User: Here is a thioredoxin domain-containing protein from Psychrobacter sp., possibly just one domain of it, and a 70-residue minibinder.

Target: MSEQNFHLVCPHCQATNRVPAERLSAAPNCGKCSQPLLTGKPHELNAQTVNKVIKKNEVLTIVDFWASWCQPCLMMAPEFKTAAGQLPHVVFAKVQSDKYEQAAAP

Starting binder: MKFEIEEIKIEGKTEKIFVIRYEGIVIYFVYDPKRKVLFIDFNKSSPFKEENRSYIREMVLVIVEYALSQ

Predicted complex (target, then binder):
């Protein structure tokens, strides 16, 4: 039986949504703001929103910590976006670490 | 394509740190399976060249598949 539910934080309004497993591939919308929960694009996060996503998301979430001075990070940005489009059932997120020190990757 | 993934064990740390290598390209990533969160730090990667873009994208896809299999 396919009863599993997954919590997802809306990238637009930050509401936590409960999404049945079978609907993850069916373009689920946020129950609060009606915008898409899974967009096929990397989501721009800040220190507060990345912390909520890490704590609440129950779908695999990939976080790219990048900095404006980091040439490999800048070169990778288009490829990260392309990968997000190829894996719309996975949450891709970006955090600019030179602005959000407390959200930097370990 | 033959991708090499190796876990780097660091005593006293609870995070799992990994390296993936392909064709001289090295990417480090951290995976927390409890939270299902994958961190990629491209600042620690080997220098990227324009001709390697497609390899780097494939390495990201391989990293995701690895995390999903854990």
């Amino acid at each position: 039986m396919s009863e599993q539910n997954f919590h997802l934080v809306c990238p637009h309004c930050q509401a936590t949504n409960r999404v049945p497993a079978e609907r993850l591939s069916a373009a689920p919308n946020c129950g609060k703001c009606s915008q898409p929960l899974l967009t096929g694009k990397p989501h721009e996060l800040n220190a507060q929103t990345v912390n909520k996503v890490i704590k609440k998301n129950e779908v695999l979430t990939i976080v790219d910590f990048w900095a404006s001075w980091c040439q490999p990070c800048l070169m990778m940005a288009p490829e990260f976006k392309t990968a997000a489009g190829q894996l719309p059932h996975v949450v891709f997120a970006k955090v600019q670490s030179d602005k959000y020190e407390q959200a930097a990757a370990p | 394509m033959k991708f090499e993934i190796e876990e780097i064990k660091i005593e006293g740390k609870t995070e799992k740190i990994f390296v993936i290598r392909y064709e001289g390209i090295v990417i480090y990533f951290v995976y927390d399976p409890k939270r299902k969160v994958l961190f990629i730090d491209f600042n620690k990667s080997s220098p990227f060249k324009e001709e390697n873009r497609s390899y780097i994208r494939e390495m990201v896809l391989v990293i995701v598949e690895y995390a999903l299999s854990q």

How does the binder sit?

Reply: The structures and binding outcomes here are all computed, not measured. The binder's fourth strand pairs with the target's strand through backbone hydrogen bonds to T61 and V63. In the following loop, binder F42 and F48 cover the region around target P72, C73 and M76. The binder's helix runs from target E79, where it forms salt bridges, past L87 to L60. Each variant is built on the best design so far, the incumbent, and compared with it.

User: Take E to D at position 4, in the first strand, with K to P at loop position 49. E4 has no steady target contact, and K49 grazes target M75. Is predicted binding diminished?

Reply: No, it is enhanced, and both swaps carry forward. Neither new residue holds a target contact. Proline may stiffen the loop, but neither swap can be credited alone.

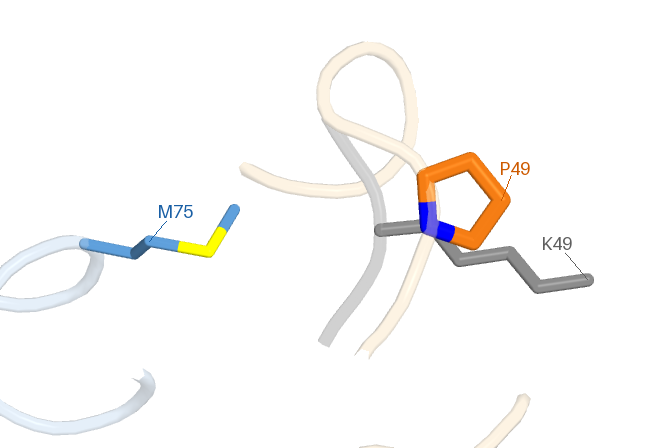
K to P at position 49 near target M75, with the old side chain gray, the new one orange and the target blue. Only one of the repeated predictions is pictured each time, with dashes for its possible hydrogen bonds; a bond that most other predictions lack is treated as absent in the text.

User: Next, L to E at position 38 with F to L at position 42. L38, on the pairing strand, lies against target I62; F42 touches target D64, P72, C73 and M76. Is this a predicted improvement?

Reply: No, a large regression. E38 keeps the strand pairing but puts charge beside hydrophobic I62, while L42 loses D64. Either could be costly.

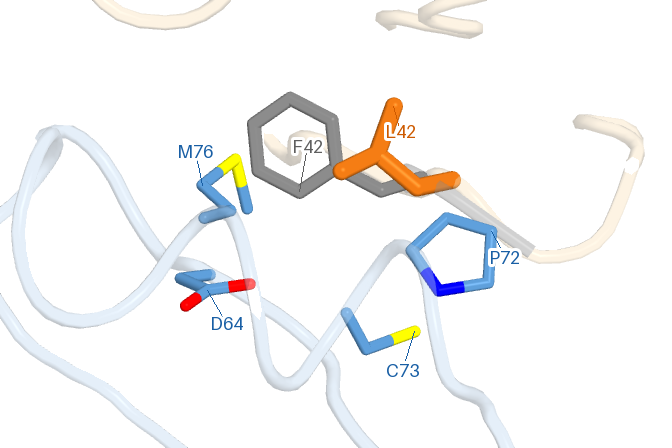
F to L at position 42, with target D64, P72, C73 and M76.

User: V37, on the pairing strand, touches target I54, and helix residue L61 touches target L87. How does V to A at position 37 with L to K at position 61 change binding?

Reply: It leaves predicted binding as is, so neither is kept. A37 still reaches I54, and K61 trades L87 for a hydrogen bond to target Q86, perhaps an even exchange.

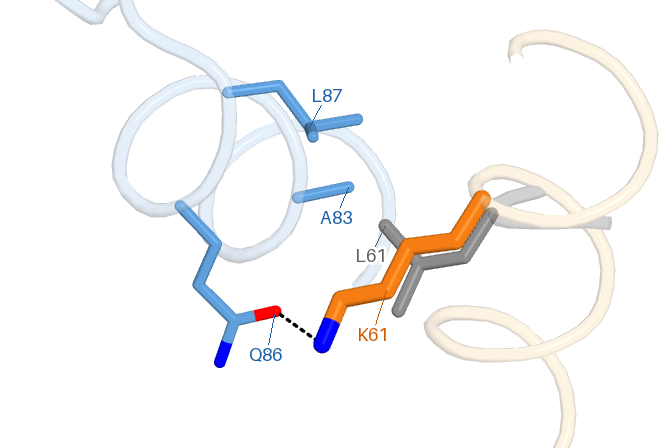
L to K at position 61, with target A83, Q86 and L87.

User: I40 touches target I62, D64 and F80, and its backbone bonds to target V63 and F65. Does I to M at position 40 diminish predicted binding?

Reply: No, it is about the same, and I40 stays. Methionine loses D64 and the F65 bond but reaches target M76, which may compensate.

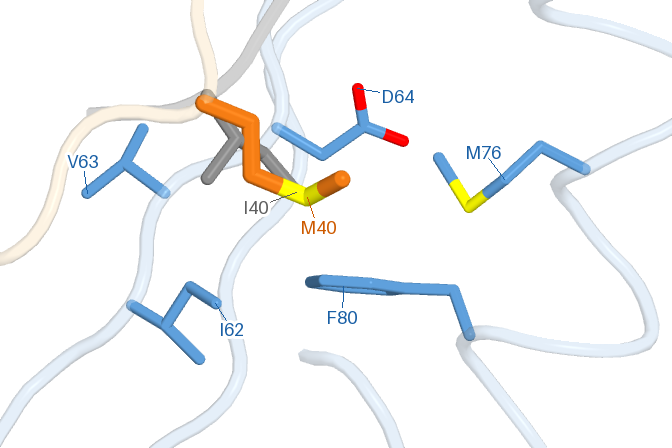
I to M at position 40, with target I62, V63, D64, M76 and F80.

User: Loop residue K44 makes no lasting target contact. Is K to R at position 44 a computed improvement?

Reply: Yes, and it becomes the incumbent. R44 makes no lasting contact either. Binder F29 gains target I62, binder I40 loses it, and binder F48 regains target M76, so any benefit seems indirect.

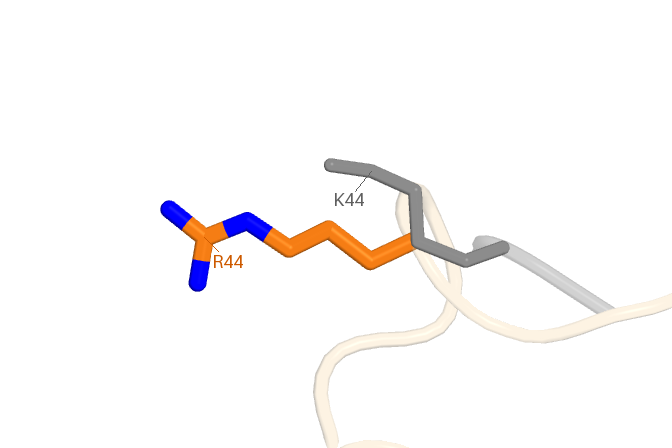
K to R at position 44, with the old binder overlaid on the new pose and no target residue close enough to draw.

User: F48 rests on target P72, M75 and M76, with a backbone hydrogen bond to target Q71. What does F to N at position 48 do?

Reply: It sharply erodes predicted binding. N48 keeps none of those contacts, probably because a small polar group cannot cover a greasy proline and methionine patch.

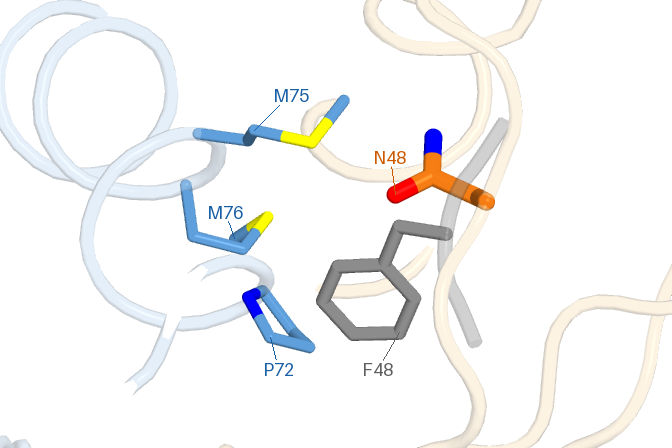
F to N at position 48, with target P72, M75 and M76.

User: L68, near the helix's end, touches target L60. Is modelled binding diminished by L to M at position 68?

Reply: No, it is undiminished, though no better, so L68 stays. Methionine, similarly hydrophobic, keeps the contact.

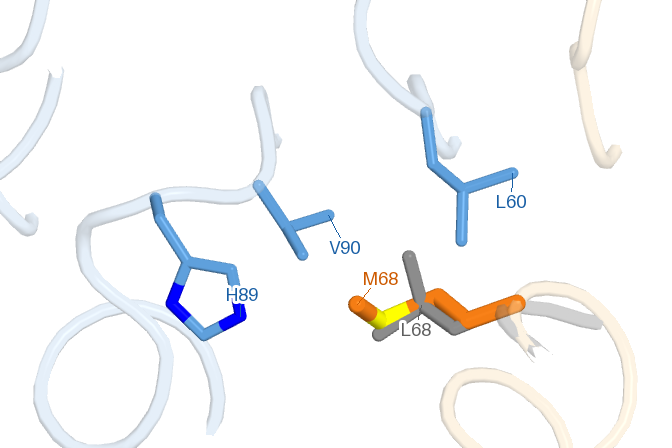
L to M at position 68, with target L60, H89 and V90.

User: Consider L to T at position 38 with L to W at position 68, where the leucines meet target I62 and L60 respectively. Is that a predicted improvement?

Reply: No, a severe regression. Both contacts persist, though binder F29 loses target I62 and binder F42 loses target P72. Threonine may be too small and polar, or tryptophan too bulky.

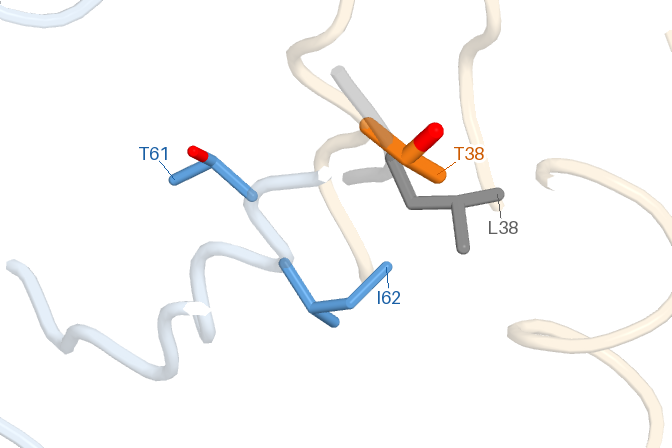
L to T at position 38, with target T61 and I62.

User: How does V to A at position 37, beside target I54, change binding on its own?

Reply: Predicted binding stays level, and the swap is not kept. Alanine still touches I54, so valine's extra bulk seems dispensable.

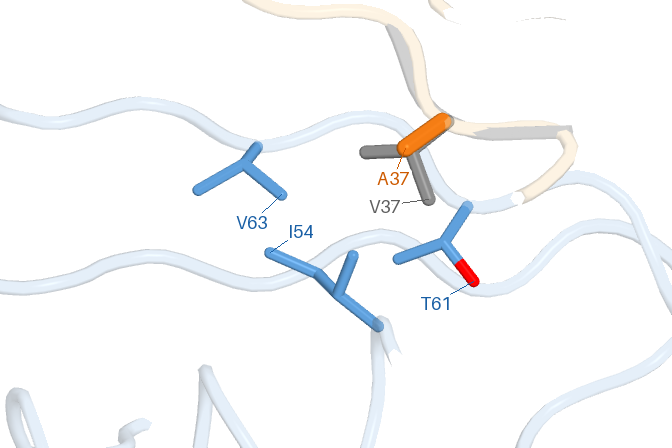
V to A at position 37, with target I54, T61 and V63.

User: Does V to S at position 37, at that same I54 contact, diminish predicted binding?

Reply: No, it is essentially unchanged, and V37 remains. Serine only brushes target I54, L60 and T61, again suggesting that this side chain contributes little.

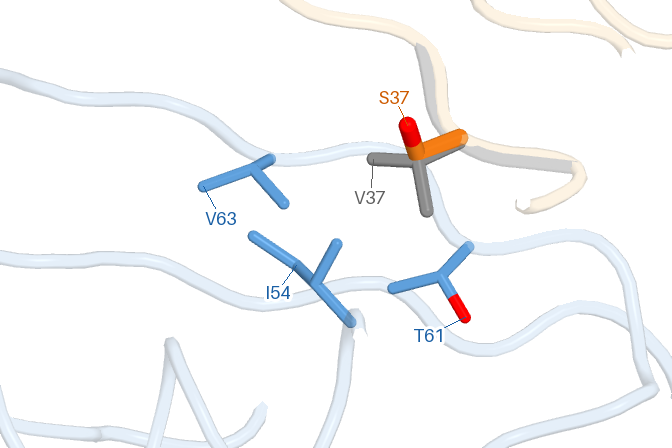
V to S at position 37, with target I54, T61 and V63.

User: Helix residue A67 sits against target L60. Is A to M at position 67 a modelled improvement?

Reply: No, a large regression. M67 still touches L60, but binder K36 loses it, binder F29 loses target I62, and binder F39 loses target I54. The longer side chain may wedge the surfaces apart.

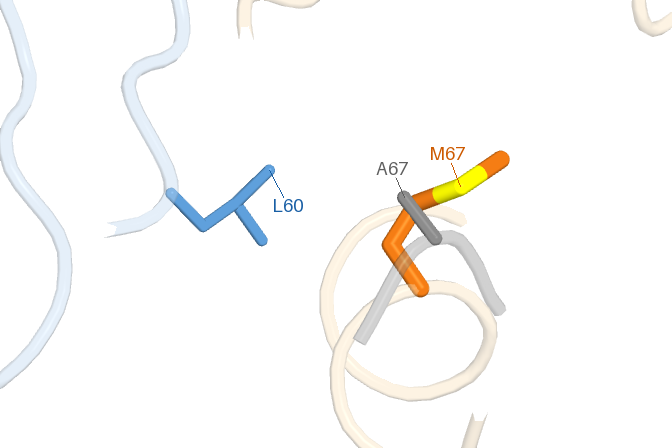
A to M at position 67, with target L60.

User: L38 meets target I62, and loop residue E50 skims target M75. How does L to T at position 38 with E to M at position 50 affect binding?

Reply: It greatly erodes predicted binding, although M50 settles against M75 and T38 keeps the strand pairing. Every variant replacing L38 has fallen steeply, which suggests leucine matters here, but each carries another swap too.

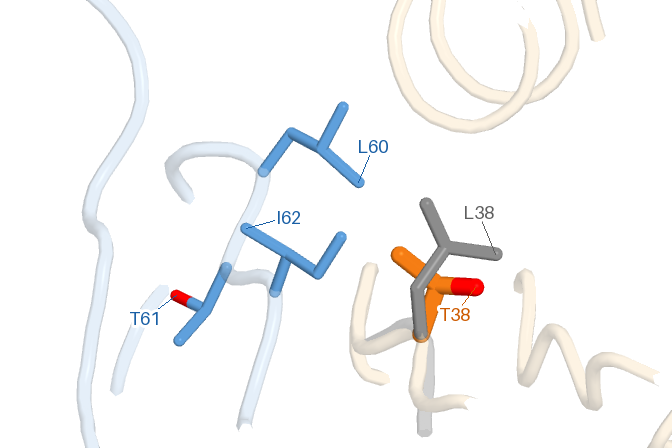
L to T at position 38, with target L60, T61 and I62.

User: Loop residue R35 leans on target I54. Is computed binding diminished by R to K at position 35?

Reply: No, it is comparable, and R35 stays. Lysine only grazes target I54 and N57, so close contact here appears optional.

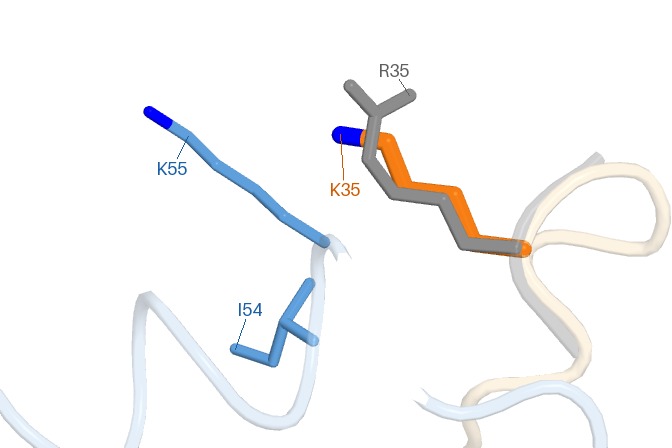
R to K at position 35, with target I54 and K55.

User: Strand residue F39 spans target I54, V63 and F65, and helix residue V60 touches target M76. Is F to V at position 39 with V to L at position 60 a predicted improvement?

Reply: No, a major regression. V39 retains only F65, while binder L60 meets target F80 instead of M76. Losing the ring plausibly leaves a hydrophobic gap, though the larger leucine could also crowd the interface.

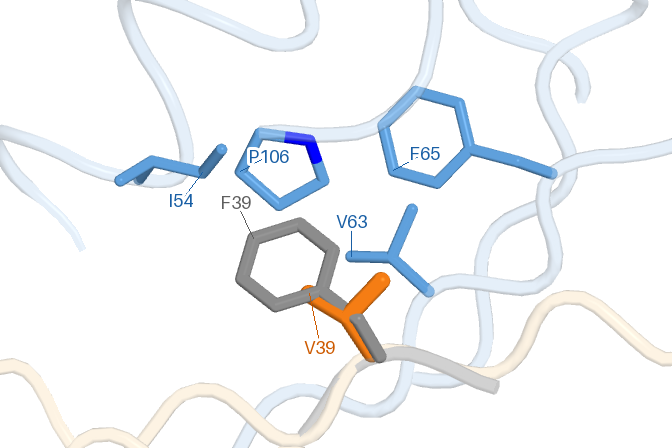
F to V at position 39, with target I54, V63, F65 and P106.

User: F42 now touches target D64, C70, P72, C73 and M76. What does F to H at position 42 do?

Reply: It leaves modelled binding as is, so it is not adopted. Histidine hydrogen-bonds to D64 but loses C70 and P72. The polar gain may offset the smaller ring.

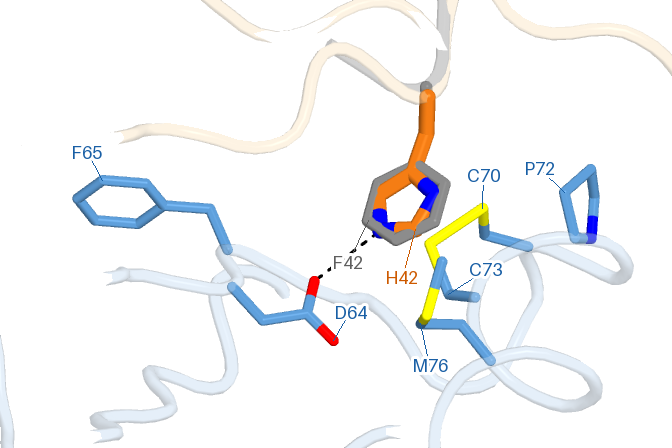
F to H at position 42, with target D64, C70, P72, C73 and M76.

User: P49 skims target M75. Helix residue R57 touches target T82 and A83 and forms a salt bridge with target E79. Does P to F at position 49 with R to T at position 57 diminish predicted binding?

Reply: No, it holds level, and neither is kept. F49 also just skims M75. T57 hydrogen-bonds to E79 and binder R53 takes up a salt bridge to it, possibly covering the loss.

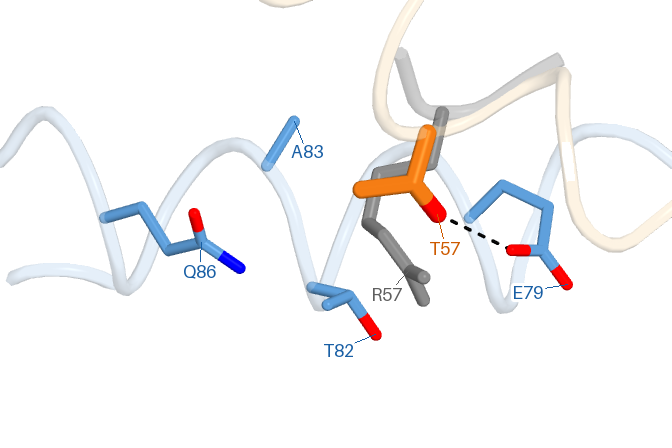
R to T at position 57, with target E79, T82, A83 and Q86.

User: Helix residue E65 brushes target L87. Is E to T at position 65 a computed improvement?

Reply: No, binding is neither better nor worse, and E65 remains. Threonine has no steady contact, so the position looks peripheral.

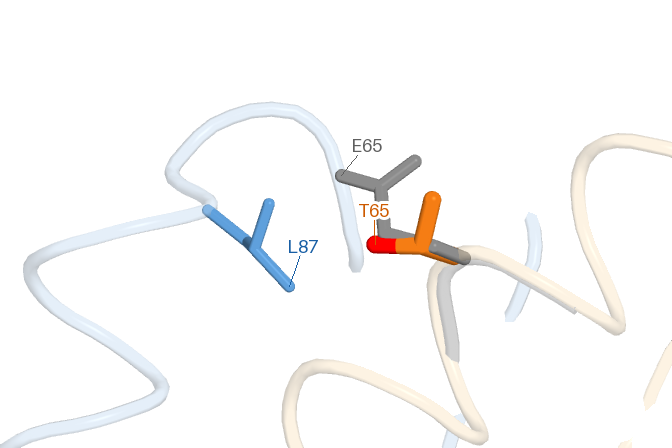
E to T at position 65, with target L87.

User: How does R to Y at position 57 change binding, given arginine's salt bridge to target E79 and contacts with T82 and A83?

Reply: It erodes predicted binding. Tyrosine touches E79 and T82 but loses A83 and the salt bridge. Unlike in the threonine variant, no new polar bond to E79 appears, which may explain the difference.

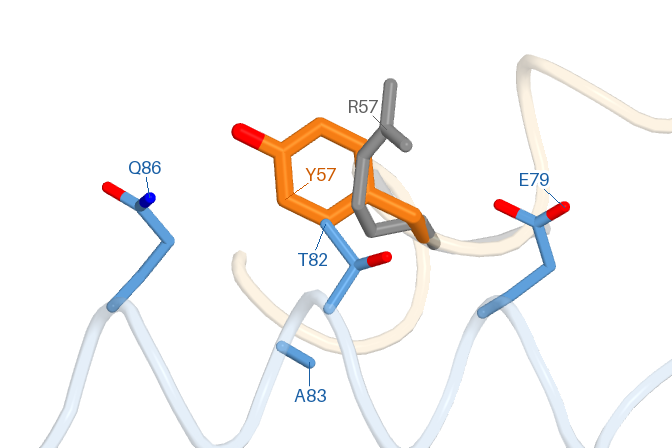
R to Y at position 57, with target E79, T82, A83 and Q86.

User: Is predicted binding diminished by F to Y at position 42, where the ring meets target D64, C70, P72, C73 and M76?

Reply: No, it is enhanced, and this becomes the incumbent. Tyrosine keeps all those contacts and hydrogen-bonds to D64, although binder I40 loses its backbone bond to target V63. It seems to combine phenylalanine's coverage with histidine's polar bond.

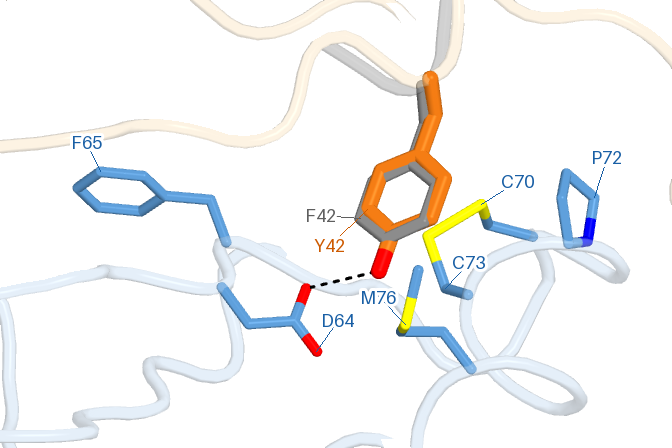
F to Y at position 42, with target D64, C70, P72, C73 and M76.

User: Which design is best overall?

Reply: That tyrosine variant, which has a confidently modelled interface and is predicted to bind far better than the start. It carries E to D at position 4, Y in place of F at position 42, K to R at position 44 and K to P at position 49.

Final binder: MKFDIEEIKIEGKTEKIFVIRYEGIVIYFVYDPKRKVLFIDYNRSSPFPEENRSYIREMVLVIVEYALSQ

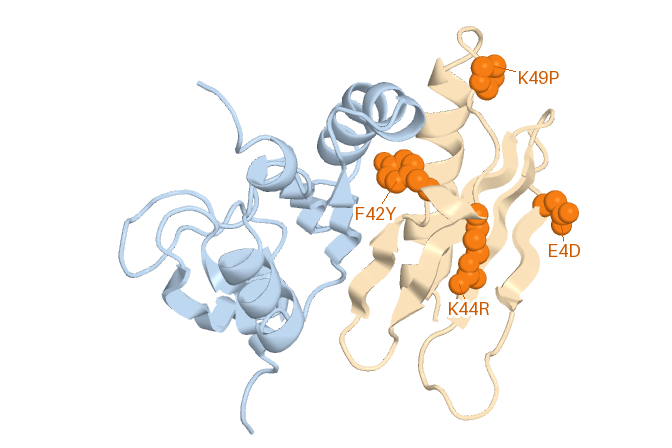
The final complex, with the target pale blue, the binder pale orange and the changed side chains as orange spheres.

User: What does this target want from a binder?

Reply: The predictions favor a strand paired with target T61 and V63, with hydrophobic side chains at binder positions 38 to 40. L38 against target I62 and F39 across target I54, V63 and F65 look worth keeping, though neither is changed in isolation.

In the loop, they favor tyrosine at 42, covering the surface around target C73 while bonding to D64, and a large hydrophobic residue such as phenylalanine at 48. Along the helix, they favor a polar partner for target E79, such as R57, a small residue at 67, and leucine or methionine at 68. Binder positions 35, 37 and 65 tolerate the swaps tried.

The things to avoid are a small polar residue at 48, bulk at 67, tyrosine at 57 and, less certainly, polar residues at 38 or a smaller side chain at 39.